# Fitting an antibody Fv to a hydrophobic patch with a basic rim

This site posed a mixed chemical problem: a helical face of leucine, valine and alanine, bordered by lysines, arginines and a polar loop. A binder had to cover the hydrocarbon while leaving the nearby charges and amides either solvated or paired. The target was the UPF0102 protein HMPREF9089_00058 from [Eubacterium] brachy, possibly a single domain of it.

Target sequence: MNNIAIGSFGEDVAIRYLEMRGYRVIAKNFKCRLGEIDIIAEKRDEIIFVEVKTRTNNKFGMPSEAVGKKKALRIRKAAAVYLLCNKRQNAKIRFDIFEILLNQMEGAF

Starting Fv: VH: EVQLVESGGGLVKPGGSLKLSCTASGFKLSNFYMSWVRQTPEKRLEWVAFIDNDGGKKYYPDTVKGRFTISRDNAENTLYLQMSSLKSEDTAIYYCARDLFLIIIYWGLGTTLTVSS VL: DIQMTQSPSSLSASLGGRVTITCKASQDIDYEVAWYQHKPGKGPRLLIHYSEYLYPGIPSRFSGSGSGRDYSFSISNLEPEDVATYYCLQMQRPYSFGAGTKLELK

Every structure and binding verdict here came from computation, not experiment. Numbering runs sequentially along each chain, and residues without a VH or VL label belong to the target.

In the starting model, CDR-H3 lay against A80, L83, L84, I93 and F95 and hydrogen-bonded to Q89 and N90. CDR-L2 covered L34 and V81, while VL carboxylates paired with R33, R74 and K77. A script chose the mutations, and each step was compared with the baseline, the best design up to that point.

## Step 1: VH N31→Y + VL Y31→F + VL E32→D

These mutations were predicted to improve binding and became the baseline. VH Y31 packed on K92 as the asparagine had, offering a broader surface to the lysine's aliphatic stem. VL F31 stayed against R33 and L34 without the hydroxyl. The shorter VL D32 kept the salt bridge to K77 but no longer packed on it, and VL D30 lost its own bridge to that lysine. No single mutation could be credited.

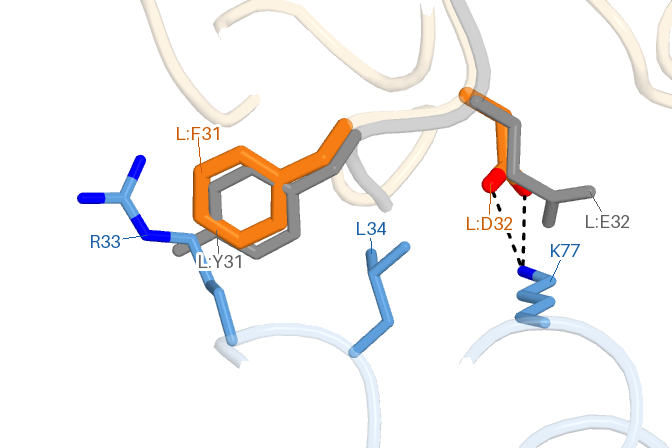
VL Y31→F and VL E32→D beside R33, L34 and K77, with old side chains gray, new ones orange and target residues blue. Throughout, dashed lines are the polar contacts of just the one model drawn; the text goes by what most predictions agree on, which may be fewer bonds.

## Step 2: VH M34→F

Predicted affinity was essentially unchanged by VH M34→F. Neither side chain made steady contact with the target, so the ring had no evident partner there. The baseline kept methionine.

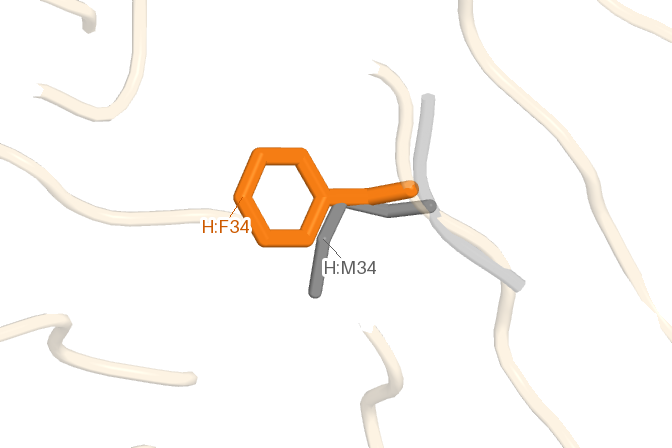
VH M34→F, with no target residue near enough to draw.

## Step 3: VL R93→M

The predicted effect of VL R93→M was neutral, and it was not kept. Removing a positive charge might suit a basic site, but neither residue engaged the target. Elsewhere, VH I105 slipped off L84 and VL Y55 lost its hydrogen bond to Q89, at no apparent net cost.

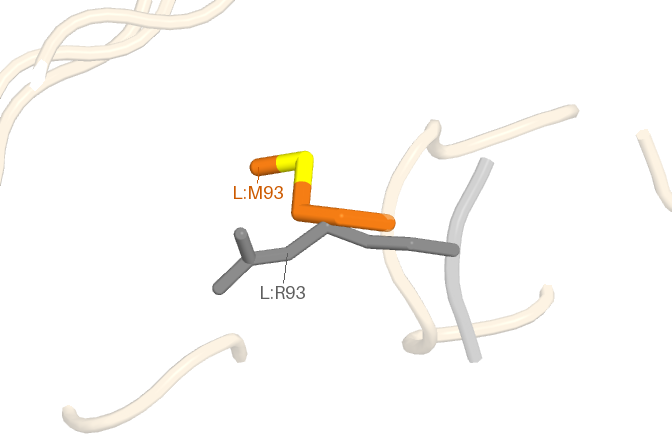
VL R93→M, with no target residue within drawing range.

## Step 4: VH R98→F

VH R98→F was predicted to impair binding. The arginine had hydrogen-bonded to N90 and the Q89 backbone, whereas phenylalanine, which has no side-chain donor, only grazed Q89. A new bond from VH Y106 to N90 apparently could not compensate, and the VL D30 bridge to R74 also disappeared. Arginine stayed, probably better suited to this polar loop.

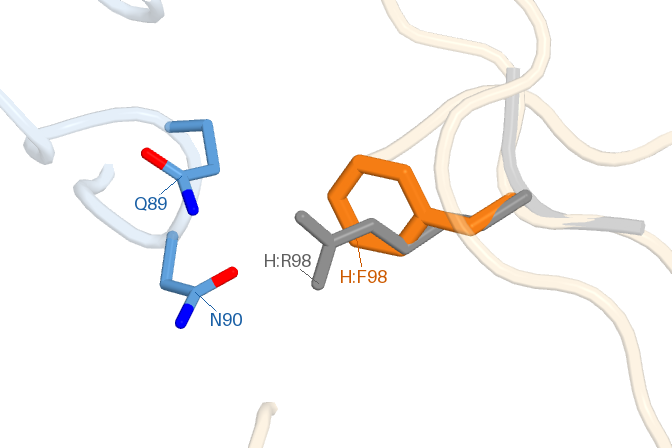
VH R98→F next to Q89 and N90.

## Step 5: VH Y31→R + VL D32→Y

Predicted affinity was far lower with this pair, which was discarded. The complex could not be modelled reliably, so there were no new contacts to interpret. The mutations removed a carboxylate partner for K77 and put a positive charge where tyrosine had met K92. Either could have been responsible.

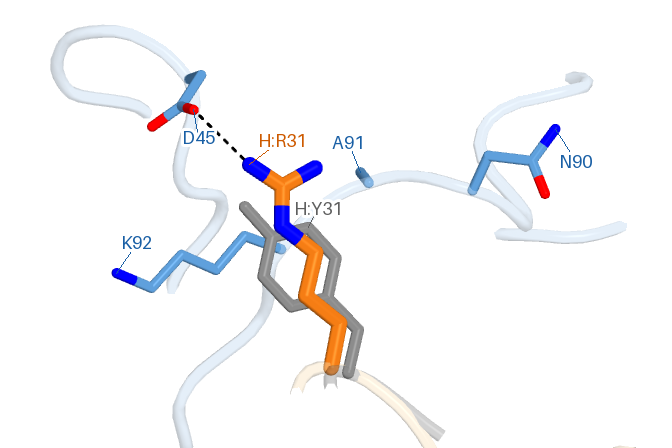
VH Y31→R with D45, N90, A91 and K92.

## Step 6: VH Y31→E + VH I105→Y + VL Y53→W

The predicted effect of this combination was strongly negative, and the baseline stood. VH E31 packed on K92 without forming a salt bridge. VH Y105 bonded to the Q89 backbone but gave up the isoleucine's contact with L84. VL W53 kept V81 and reached C85, yet lost the tyrosine's hydrogen bond to the R33 backbone. The VH Y106 bond to Q89 and the VL D30 bridge to R74 also went, suggesting that the larger rings fitted poorly.

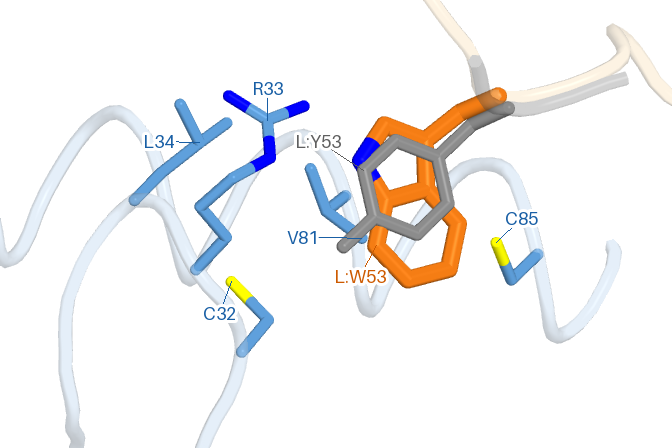
VL Y53→W among C32, R33, L34, V81 and C85.

## Step 7: VH F101→A + VH Y106→G

Removing these rings left predicted affinity about the same, and neither mutation was adopted. VH A101 touched A80 instead of I93 and F95, while VH G106 lost the tyrosine's packing and hydrogen bond with Q89. VH L100 picked up Q89 and VH I103 picked up A80. That repacking may have offset the losses, though the contacts did not fully explain such tolerance.

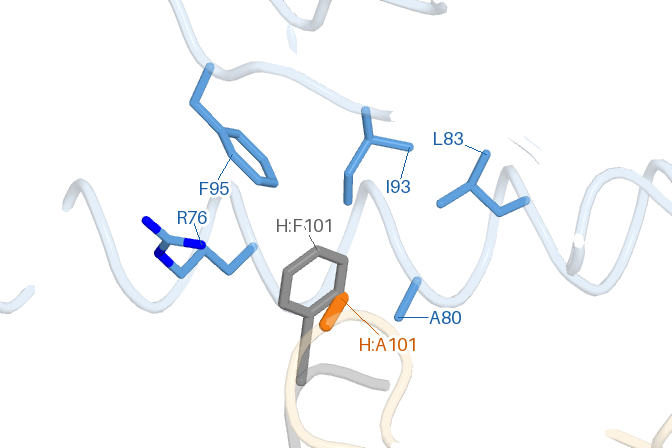
VH F101→A with R76, A80, L83, I93 and F95.

## Step 8: VH Y31→D + VH I105→P + VL D32→A

Together, these mutations were predicted to impair binding and were dropped. VH D31 gained a salt bridge to K92, and VL D30 took over K77 once VL A32 could no longer pair with it. However, VH P105 left L84 and Q89, VH L100 came off L84, and VL H49 came off V81. The lost hydrophobic cover plausibly outweighed the new ion pairs.

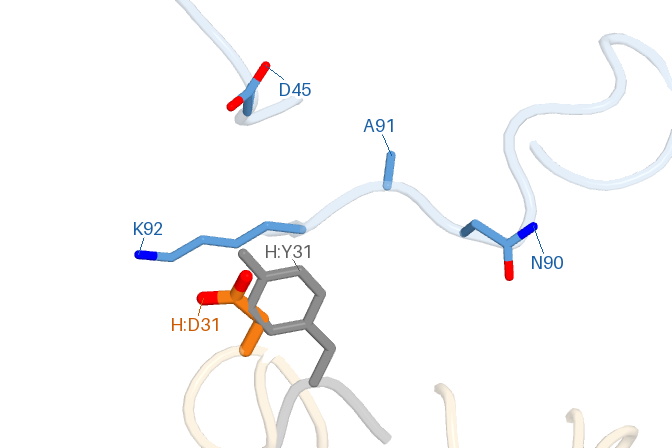
VH Y31→D near D45, N90, A91 and K92.

## Step 9: VH I105→T + VL Y53→K

This pair had a large negative predicted effect and was not carried forward. VH T105 held L84 but lost Q89, and the hydrogen bonds from VH R98 and VH Y106 to Q89 vanished too. VL K53 touched C85, abandoning V81 and the R33 backbone while bringing positive charge near an arginine. As in step 6, positions VH 105 and VL 53 changed together, so their effects could not be separated.

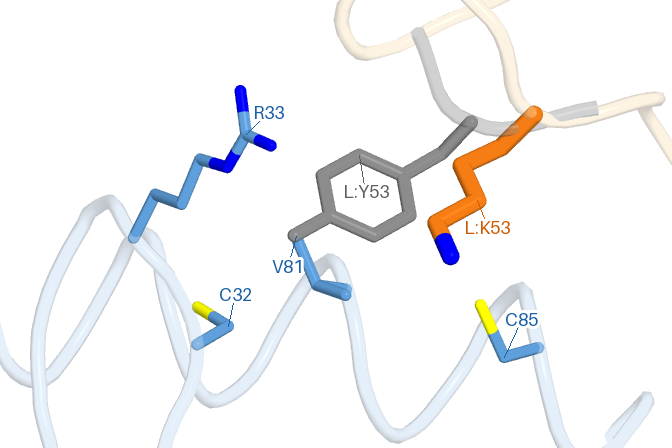
VL Y53→K alongside C32, R33, V81 and C85.

## Step 10: VH D52→N + VH L102→H + VL F31→G

Predicted binding hardly moved with these mutations, leaving the baseline in place. VH position 52 was out of contact before and after, and VH H102 lost only a glancing touch on L73. VL G31 surrendered the ring's packing on R33 and L34, but VL Y50 gained a hydrogen bond to R33 involving the backbone, which may have compensated.

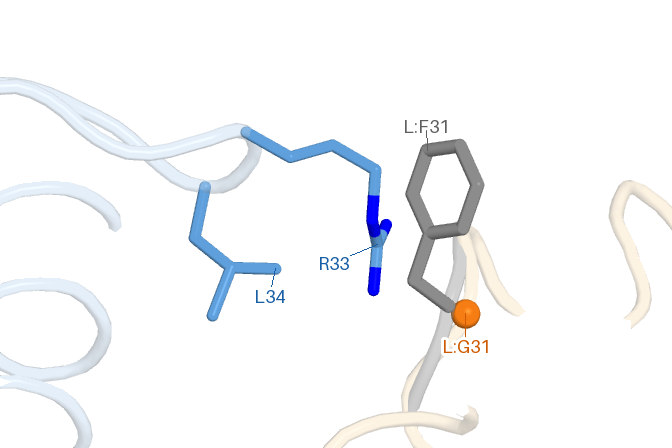
VL F31→G opposite R33 and L34.

## Step 11: VL D30→F

VL D30→F was predicted to make little difference and was set aside. It exchanged a salt bridge to R74 for marginal contact with L34. That bridge therefore seemed to contribute little, as is common for ion pairs that compete with water.

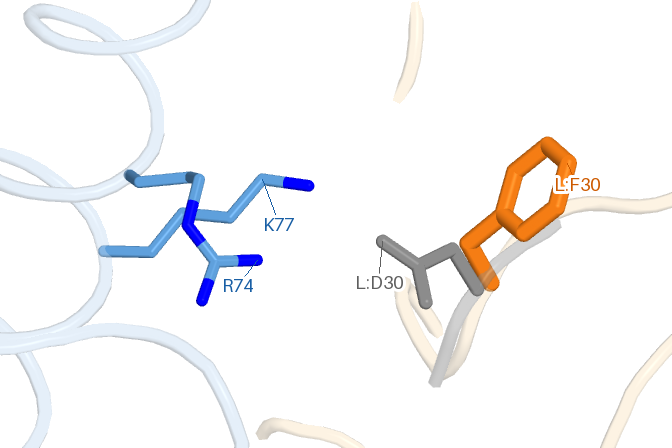
VL D30→F with R74 and K77.

## Step 12: VH Y31→K + VH Y106→F

Predicted affinity was lower for this pair, so both tyrosines stayed. VH K31 left K92, perhaps through charge repulsion, and merely brushed N90. VH F106, lacking the hydroxyl, lost Q89, as did VL Y55 its hydrogen bond there. Step 7 had tolerated losing VH Y106, which made the lysine the likelier cause without proving it.

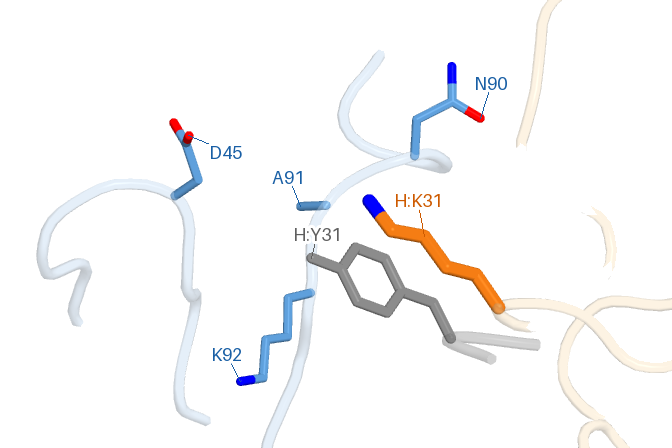
VH Y31→K beside D45, N90, A91 and K92.

## Step 13: VH L102→M

The predicted effect of VH L102→M was negligible, and leucine remained. Both hydrophobic side chains only skimmed L73. The VL D30 bridge to R74 disappeared without evident penalty, consistent with step 11.

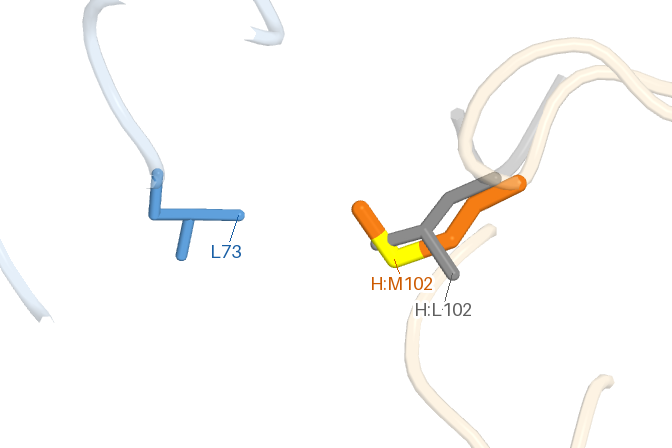
VH L102→M near L73.

## Step 14: VH F32→H

VH F32→H was predicted to improve binding and entered the baseline. Phenylalanine had simply packed on Q89 and N90. Histidine kept a flat ring against N90 and added a hydrogen bond to its backbone. Around it, VH F27 packed on N90, VH Y106 bonded to N90, and VH Y31 reached D45. The gain belonged to this mutation, probably because a polar ring both satisfied the loop and seated its neighbours.

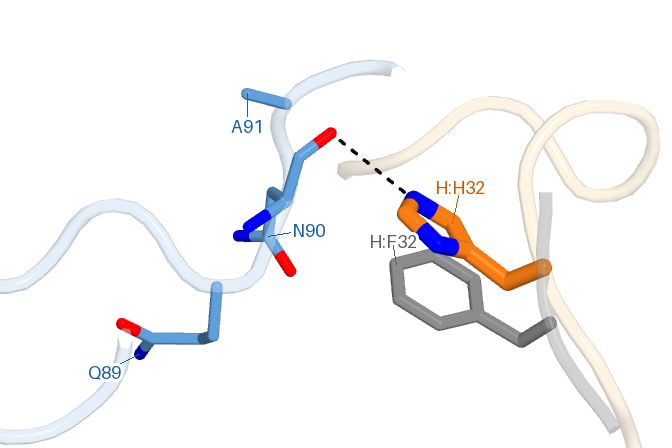
VH F32→H with Q89, N90 and A91.

## Step 15: VH I105→V

Predicted affinity stayed level with VH I105→V, and isoleucine was retained. Valine, a carbon shorter, kept L84 but not Q89. VH I103 gained packing on L84 and VH Y106 on Q89, while VH F27 and VH Y106 let go of N90. These shifts apparently balanced.

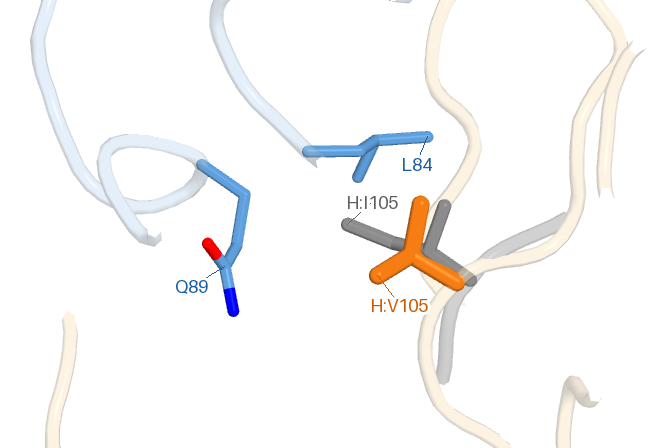
VH I105→V beside L84 and Q89.

## Step 16: VH I103→L + VL Y95→L

The predicted effect of this pair was positive, and both mutations joined the baseline. VH I103 had lightly touched A80 and L84, and leucine only grazed L84. Neither residue at VL position 95 contacted the target steadily. VL Y50 gained packing on A80, hinting at an indirect adjustment, but the contacts did not settle the cause or which mutation mattered.

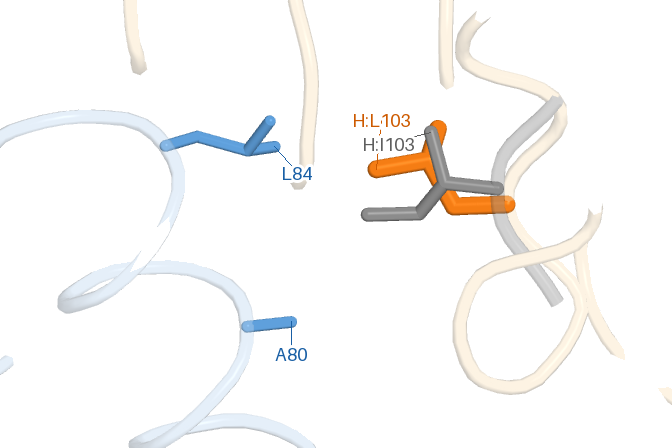
VH I103→L next to A80 and L84.

## The resulting design

The best design came from step 16 and carried VH N31→Y + F32→H + I103→L and VL Y31→F + E32→D + Y95→L. Its predicted affinity was far higher than that of the starting Fv, and its interface was modelled with confidence.

Final Fv: VH: EVQLVESGGGLVKPGGSLKLSCTASGFKLSYHYMSWVRQTPEKRLEWVAFIDNDGGKKYYPDTVKGRFTISRDNAENTLYLQMSSLKSEDTAIYYCARDLFLLIIYWGLGTTLTVSS VL: DIQMTQSPSSLSASLGGRVTITCKASQDIDFDVAWYQHKPGKGPRLLIHYSEYLYPGIPSRFSGSGSGRDYSFSISNLEPEDVATYYCLQMQRPLSFGAGTKLELK

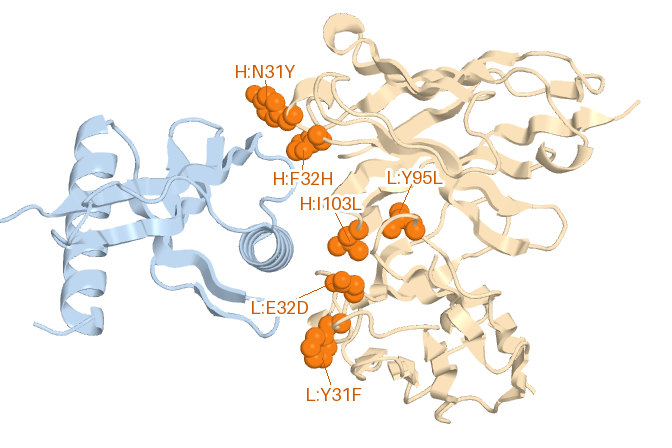
The final complex, with the target pale blue, the binder pale orange and side chains that differ from the start as orange spheres.

## What this target wants from a binder

At the Q89–N90 loop, the predictions favored side chains able to hydrogen-bond. VH R98 and VH H32 gave the clearest evidence, each outperforming phenylalanine in a single-mutation comparison. Beside them, VH Y31 packed on K92 and bonded to D45. Every charged replacement there lowered predicted affinity, though always alongside other mutations.

On the helix, the favored designs covered A80, V81 and L84 with VH L100, an isoleucine or valine at VH 105, and the rings of VL H49, Y50, Y53 and Y55. VL Y53 also bonded to the R33 backbone. At the basic rim, they kept carboxylates at VL 32 for K77 and VL 52 for R33, although the latter was never varied. The bridge to R74 appeared dispensable, and the rings at VH 101, VH 106 and VL 31 could be removed in the combinations tried.

The predictions argued against purely nonpolar rings at VH 32 and VH 98 and, more tentatively, against placing positive charge near K92 or R33, replacing VL Y53, or trading hydrophobic cover of L84 for polar contacts.